Engineer: The target is the PTS system glucitol/sorbitol-specific EIIA component from Actinomycetes.

Target sequence: MATVLWESEVTGVGADAGDLLEGGVLILFGEPVPDALAEVSVVHRLGGDDAVGASPEIAPGDEVHLAADVFTIDEVGEIANRNLADLGHIVVYVNSPDQALLPGAVKATGSDLAAPSVGDTISFVRP

Starting nanobody, numbered sequentially like the target: EVQLVESGGGLVQPGGSLRLSCAASGRTKLALFDGWFRQAPGKGRELVASIEVDIDYTYYPDSVEGRFTISRDNAKRMVYLQMNSLRAEDTAVYYCAAEGITPGARLTLYWGQGTQVTVSS

Backbone model:
Amino acid sequence: MATVLWESEVTGVGADAGDLLEGGVLILFGEPVPDALAEVSVVHRLGGDDAVGASPEIAPGDEVHLAADVFTIDEVGEIANRNLADLGHIVVYVNSPDQALLPGAVKATGSDLAAPSVGDTISFVRP
Amino acid sequence: EVQLVESGGGLVQPGGSLRLSCAASGRTKLALFDGWFRQAPGKGRELVASIEVDIDYTYYPDSVEGRFTISRDNAKRMVYLQMNSLRAEDTAVYYCAAEGITPGARLTLYWGQGTQVTVSS
């Protein structure tokens, strides 16, 4: 049975986020977010009383779900879980084998990244 | 391209203090991360301090928390690591690292050349 480790709802897609997504980079940032960071991020808000993900424990083999698209996590940065818990912030590199693993990032494999729509669900799932 | 240059390394006695500096040059659209890493002989490179830019969110691993402090001077494009209460196990090459978005919407991580810190009697 799959376990949802963290879940949120897209509230904005920054003007420059699309170009980063085409390059295989998803930047997530939770509200409230400074304007400059919002420009490059997929911005989200955790759900109300039943929010999932107060202390995520994302590990290799887990999945990123961006709307209907699914990506398998290969590597997890040293502070990625803490950043996601504290700030709603994480960087996901998709299909980028030569990318160095950054402390606040995960590396994942799947289809190509596409920009989500406001209202879409973003989640991390243990299959 | 961003270039990073560390300075301030050297020999210090246990219990002493040292301040490392990292000067950044080159163009970036948005800075996202500054950090200090260290690598002792025969070991992997480990993070010892980081700051998420614009929100000033800092992180330190337990091995250095309370002893090391990262700070920034944005006007001078400088990042600092204040190291207090130094121990022999802090001996390593220290690297600064910076991550940002360059023109053309590319997220890039840059490293300095490293500066040696030796804590010895």
């Amino acid at each position: 049975m799959a376990t949802v480790l963290w879940e949120s709802e897209v509230t904005g897609v920054g003007a420059d986020a699309g170009d980063l997504l085409e390059g295989g980079v998803l930047i997530l940032f939770g509200e409230p977010v400074p304007d400059a960071l919002a420009e490059v991020s997929v911005v989200h808000r955790l759900g109300g009383d039943d929010a999932v993900g107060a202390s995520p424990e994302i590990a290799p083999g887990d999945e990123v779900h961006l709307a209907a698209d699914v990506f398998t996590i290969d590597e997890v940065g040293e502070i990625a879980n803490r950043n996601l818990a504290d700030l709603g912030h994480i960087v996901v590199y998709v299909n980028s084998p030569d990318q160095a693993l950054l402390p606040g990032a995960v590396k994942a494999t799947g289809s190509d990244l596409a920009a989500p729509s406001v209202g879409d669900t973003i989640s991390f799932v243990r299959p | 391209e961003v270039q990073l240059v560390e300075s301030g390394g050297g020999l210090v006695q246990p219990g002493g203090s040292l301040r490392l500096s990292c000067a950044a040059s080159g163009r970036t659209k948005l800075a996202l991360f500054d950090g200090w890493f260290r690598q002792a002989p025969g070991k992997g490179r480990e993070l010892v301090a980081s700051i998420e830019v614009d929100i000033d969110y800092t992180y330190y691993p337990d091995s250095v928390e309370g002893r090391f402090t990262i700070s920034r001077d944005n006007a001078k494009r400088m990042v600092y690591l204040q190291m207090n209460s130094l121990r022999a196990e802090d001996t390593a090459v220290y690297y600064c690292a910076a991550e940002g978005i360059t023109p053309g919407a590319r997220l890039t991580l840059y490293w300095g050349q490293g500066t040696q810190v030796t804590v010895s009697s």

Analyst: All structures and binding outcomes here are computed predictions, and none has been measured.

Engineer: What does F33Y/Y57W do, in the binder's CDR1 and CDR2?

Analyst: Predicted affinity is lower than for the starting design, which stays. Y33 trades packing on target P103 for H89 and a hydrogen bond to N83, while binder E52 loses its own bond to N83. W57 packs around target R82 and D86 but drops the tyrosine's hydrogen bonds to them. The lost bonds may matter, though either substitution could be responsible.

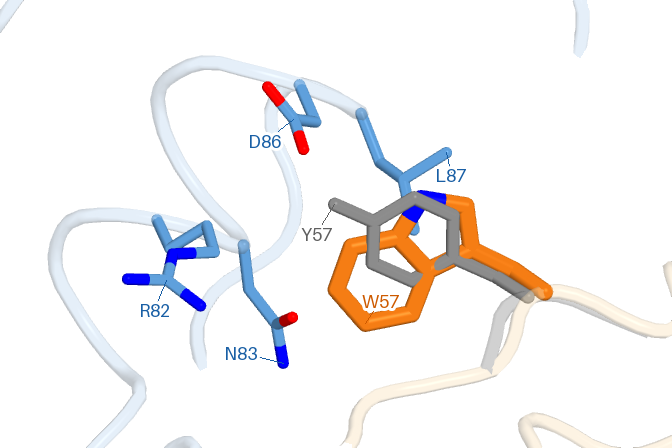
Y57W beside target R82, N83, D86 and L87, with the old side chain gray, the new one orange and target residues blue. Throughout, dashed lines are the polar contacts of just the one model drawn; the text follows the consensus of the predictions, so the two can differ.

Engineer: And G100V, in CDR3?

Analyst: The modelled interaction gets stronger, making this the best design so far. Neither residue touches the target steadily, so contacts don't explain it. Valine might restrict a loop that glycine leaves flexible.

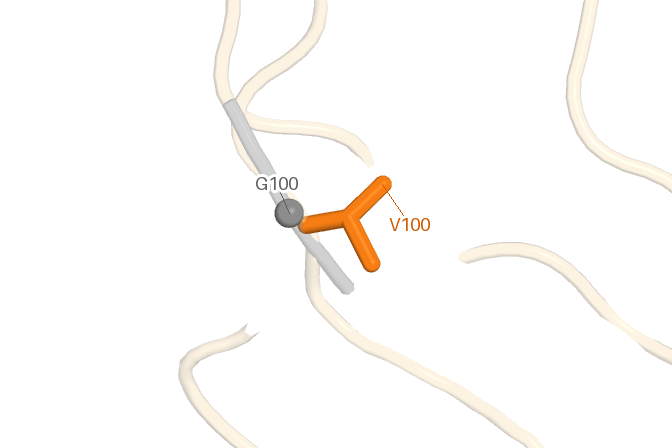
G100V, with no target residue close enough to draw.

Engineer: With V100 kept, what about F33I/L107F, in CDR1 and CDR3?

Analyst: This mutant is far less likely to bind, by the model. Position 33 loses its packing on target P103. Position 107, which rested on target V91, now also reaches V25, I27, Y93 and L102, so wider hydrophobic contact does not rescue the pair.

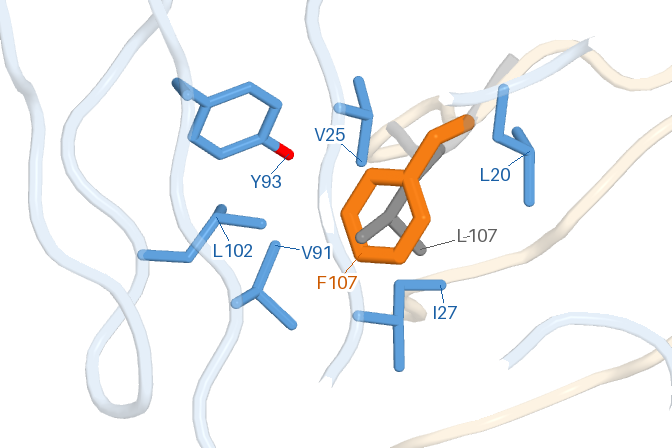
L107F among target L20, V25, I27, V91, Y93 and L102.

Engineer: What about F33I alone?

Analyst: The predicted effect is negative, though less severe. Isoleucine only grazes target N83, whereas phenylalanine lay against P103, and a flat ring probably suits that proline better. The comparison suggests L107F added its own penalty to the pair.

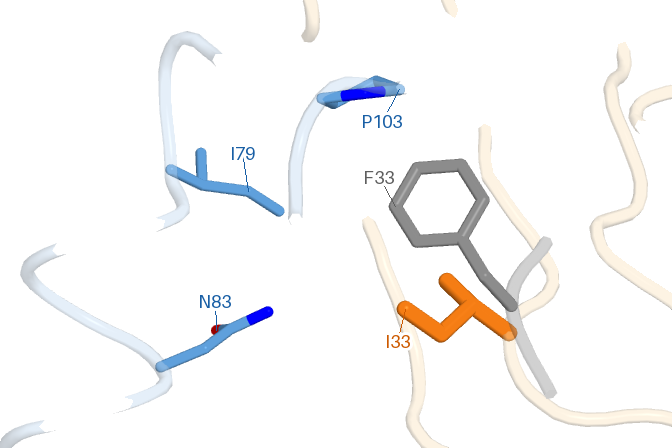
F33I near target I79, N83 and P103.

Engineer: How does the neighboring L32I fare in CDR1?

Analyst: Predicted affinity is about the same, so L32 stays. A faint touch on target I27 and L37 becomes one on L37 and H89, and binder E52 gains a hydrogen bond to H89. Such a marginal position seems to accept either isomer.

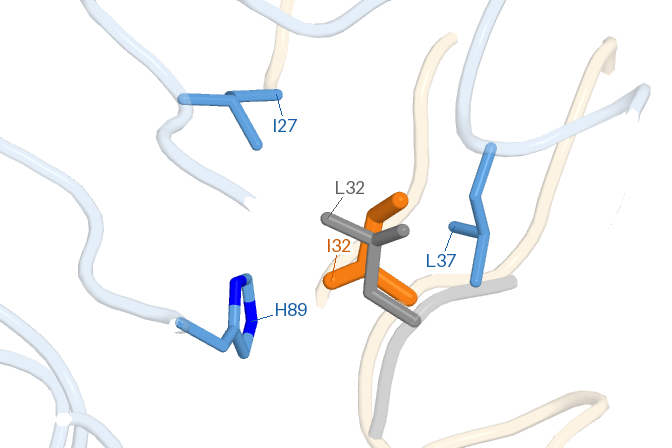
L32I near target I27, L37 and H89.

Engineer: What happens with Y59W/R106Y, in CDR2 and CDR3?

Analyst: The modelled interaction weakens. W59 covers target I79 and R82 just as tyrosine did, while position 106 loses its slight touch on target L20. Binder framework residue F37 also comes off target P103. The new rings find no new partners, but I can't separate their effects.

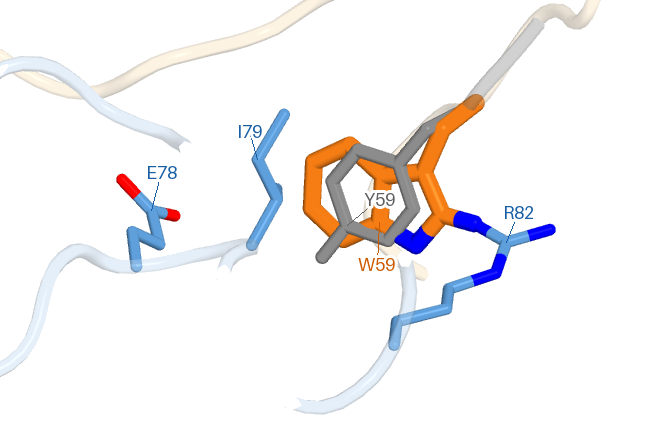
Y59W beside target E78, I79 and R82.

Engineer: And E52N, which removes a charge from CDR2?

Analyst: The predicted effect is neutral, and E52 stays. Glutamate hydrogen-bonds to target N83, while the shorter asparagine only brushes N83, L87 and H89. That bond appears dispensable here.

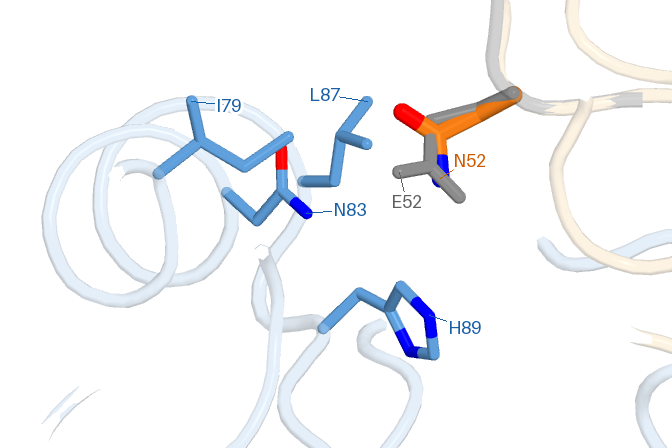
E52N near target I79, N83, L87 and H89.

Engineer: What does L30I/L107W do, in CDR1 and CDR3?

Analyst: Predicted affinity is much lower. I30 keeps leucine's contacts with target A36, L37 and V40. W107 spreads from target V91 to V25, I27 and Y93, hydrogen-bonding to Y93, and binder K29 gains a salt bridge to target E39. These gains don't explain the drop, though a bulky ring at 107 may fit poorly.

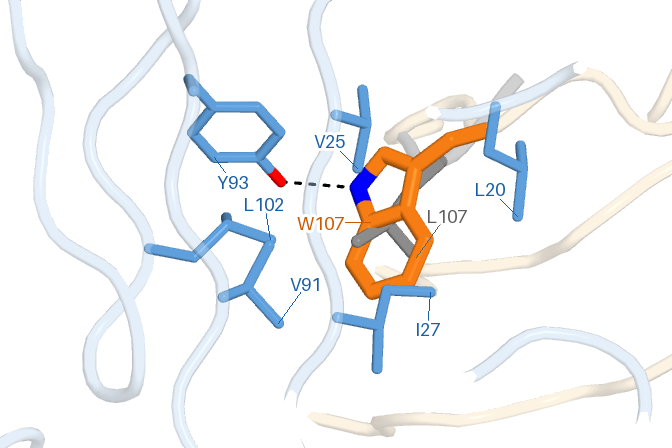
L107W among target L20, V25, I27, V91, Y93 and L102.

Engineer: How about T58S/E99N, in CDR2 and CDR3?

Analyst: By the model, it is about as likely to bind, and neither substitution is kept. T58's backbone hydrogen bond to target R82 fades to a light touch with serine. N99 packs on target L102 as glutamate did, so that contact evidently needs no charge.

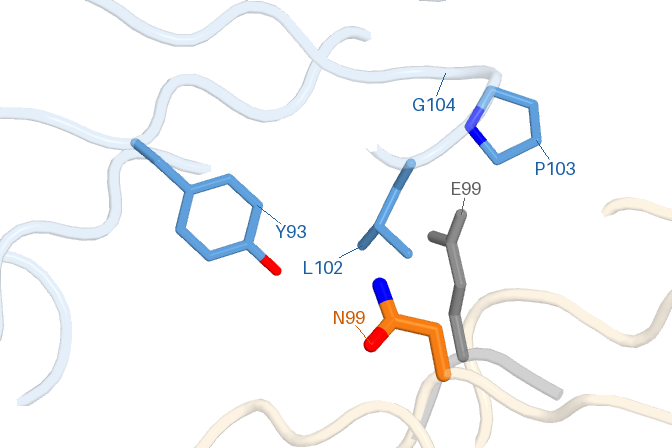
E99N near target Y93, L102, P103 and G104.

Engineer: What if that position becomes aromatic, with E99Y?

Analyst: The modelled interaction is essentially unchanged, so E99 stays. Tyrosine also rests on target L102. Binder F33 gains contact with L102 as binder L109 loses it, and framework L47 reaches target E78. This looks like packing redistributed without net benefit.

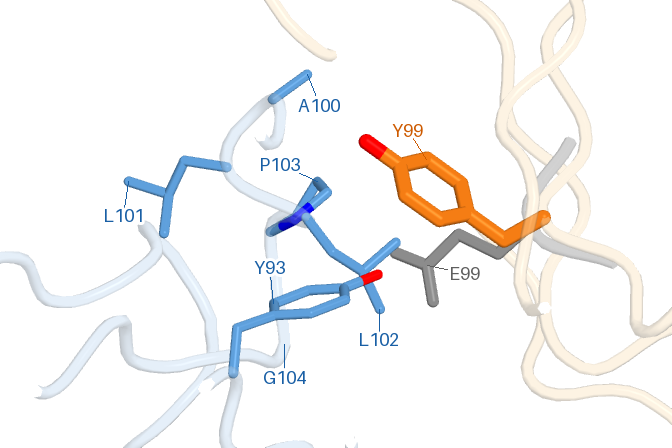
E99Y beside target Y93, A100, L101, L102, P103 and G104.

Engineer: And A105L/L109M, both in CDR3?

Analyst: Predicted affinity is higher, and this becomes the best design so far. Alanine touched target D19 and L20, while leucine lies along D16 and D19 on that helix. Flexible M109 keeps target L102 and adds P103. Longer side chains may fill these surfaces better, but neither substitution can take sole credit.

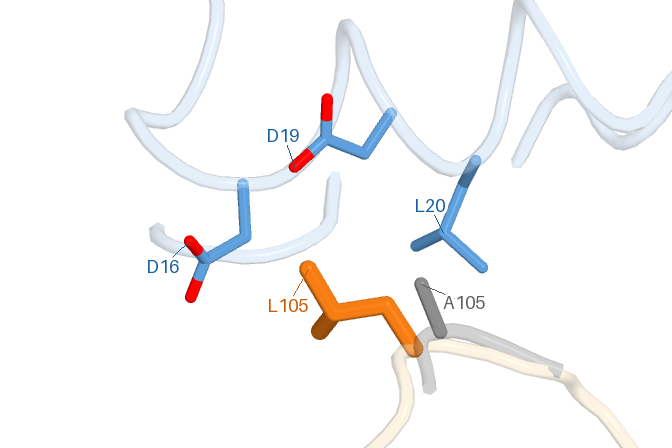
A105L beside target D16, D19 and L20.

Engineer: From there, what does I55L/L105G do, in CDR2 and CDR3?

Analyst: Predicted affinity holds level, so I55 and L105 remain. L55 adds target L37 to F29, P34 and L87, while G105 gives up D16 and D19 and scarcely reaches L20. Binder E52 gains target L87, but binder F33 and L107 lose P103 and L102 respectively. Gains may offset losses, or L105 may matter little.

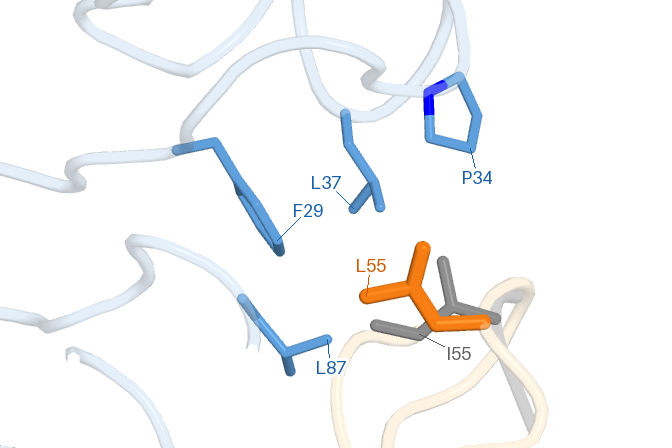
I55L among target F29, P34, L37 and L87.

Engineer: What about V53M/L107W, in CDR2 and CDR3?

Analyst: The predicted effect is strongly negative. V53 only grazed target L37, whereas methionine packs on F29, L37 and H89, and binder I55 loses F29. W107 retains leucine's packing on target V25, V91 and L102, adds I27 and Y93, and still has a hydrogen bond to Y93. Crowding at either site is plausible.

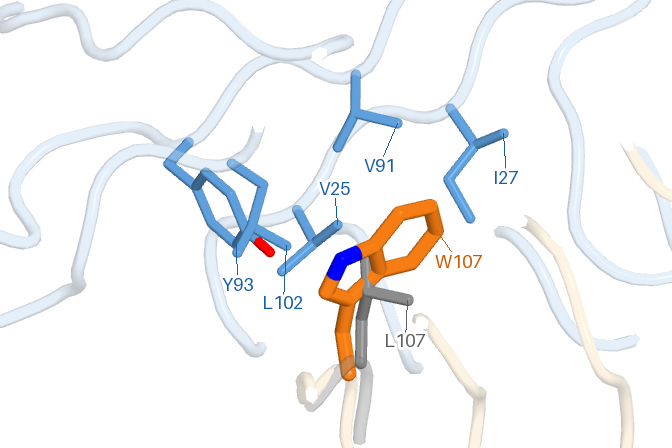
L107W among target V25, I27, V91, Y93 and L102.

Engineer: And I55W/E99M, in the same loops?

Analyst: The modelled interaction is about as strong as before, and neither is kept. W55 adds target V33 and L37 to isoleucine's contacts, and M99 stays on target L102. Binder E52 and D54 gain packing on target L87 and L37 respectively. Position 55 seems to have room for bulk, with no evident reward.

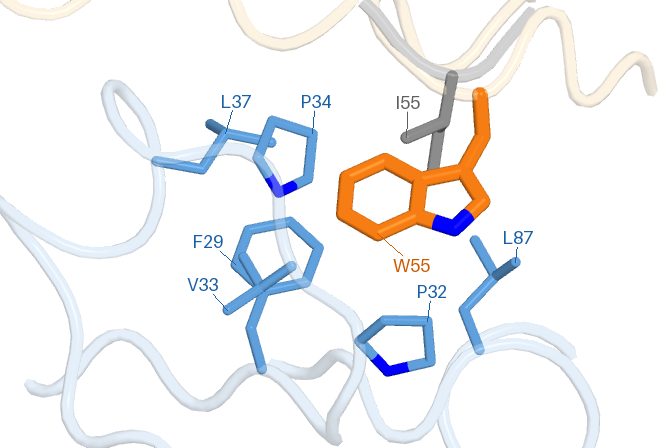
I55W among target F29, P32, V33, P34, L37 and L87.

Engineer: How does L30Y/L107W fare, in CDR1 and CDR3?

Analyst: It is less likely to bind, by the model. Y30 trades target L37 for E39 and a hydrogen bond to D16. W107 packs on target Y93, but leucine's backbone hydrogen bond to it disappears. Binder M109 loses target P103, while binder L47 gains it and D54 gains P34. Tryptophan at 107 is the recurring suspect, although it always has a partner substitution.

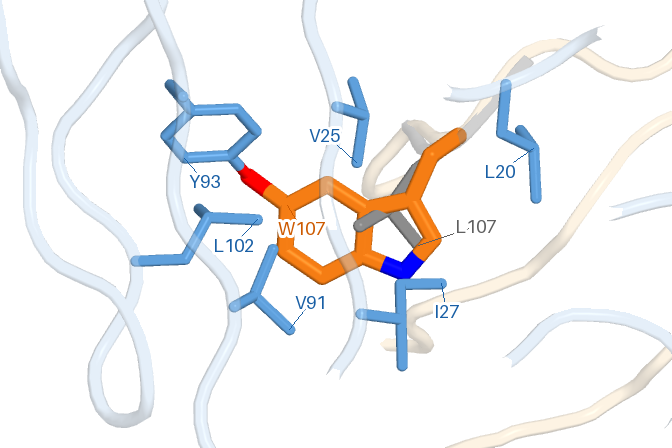
L107W beside target L20, V25, I27, V91, Y93 and L102.

Engineer: What does D54N/Y57R do, within CDR2?

Analyst: Predicted affinity is much higher, making this the best design so far. Neutral N54 settles on target L37, which aspartate only brushed. Y57 hydrogen-bonded to target R82 and D86, whereas arginine forms a salt bridge with D86, hydrogen-bonds to N83 and packs on I79.

Packing shifts elsewhere too: binder F33 moves from target P103 to L102, L47 replaces F37 on P103, I55 gains H89, and L30 loses L37. A less negative loop may suit this acidic target, but the substitutions' shares are unknown.

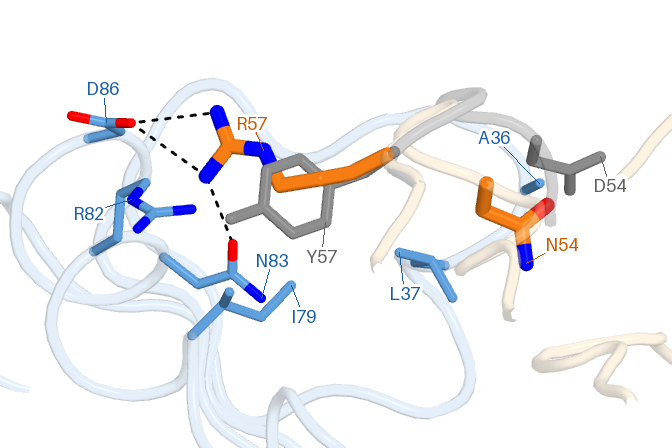
Y57R and D54N, with the old binder laid onto the new pose, near target A36, L37, I79, R82, N83 and D86.

Engineer: And R57I on that design?

Analyst: Predicted affinity is about the same, so R57 stays. Isoleucine loses the salt bridge and hydrogen bond, only skimming target I79, N83 and L87. Binder L30 gains target V40 and E52 bonds to H89, while I55 loses H89 and E99 loses L102. The salt bridge thus seems inessential, and the previous gain may owe more to N54 or to removing tyrosine.

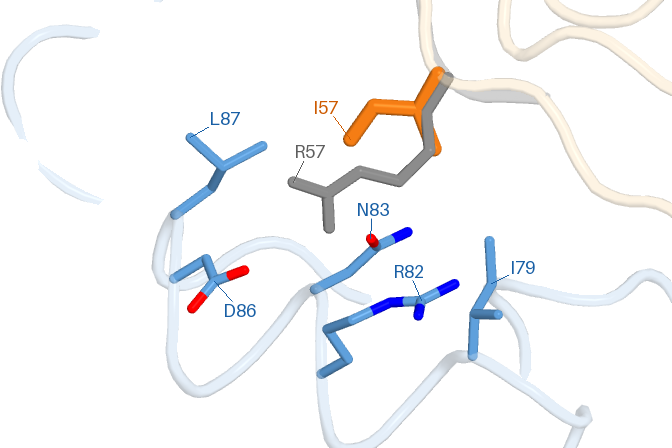
R57I near target I79, R82, N83, D86 and L87.

Engineer: Which design is best overall?

Analyst: The one carrying D54N/Y57R/G100V/A105L/L109M. It has a confidently modelled interface and far higher predicted affinity than the start.

Final sequence: EVQLVESGGGLVQPGGSLRLSCAASGRTKLALFDGWFRQAPGKGRELVASIEVNIDRTYYPDSVEGRFTISRDNAKRMVYLQMNSLRAEDTAVYYCAAEVITPGLRLTMYWGQGTQVTVSS

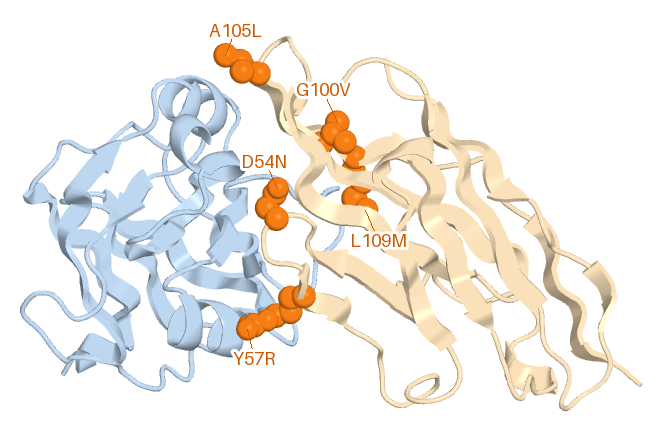
The final complex, with the target pale blue, the binder pale orange and side chains that differ from the start as orange spheres.

Engineer: What does this target want from a binder?

Analyst: The predictions favor fitted hydrophobic packing with polar contacts around it. Binder L107 sits on target strand residues V25 and Y93, while F33, L47, Y59 and M109 cover the loop around L102 and P103. Binder I55 meets target F29, L87 and H89, and I101 meets L20 and V40. Binder K29 pairs with target D16, though its importance is untested.

They also favor valine at binder position 100, leucine at 105 together with methionine at 109, and neutral asparagine at 54 with arginine or isoleucine at 57. Positions 32, 52, 55 and 99 appear tolerant. Keep phenylalanine at 33 and avoid aromatics at 107, where every such mutant has lower predicted affinity, albeit always alongside another substitution. Extra contacts alone are a poor guide to the modelled outcome.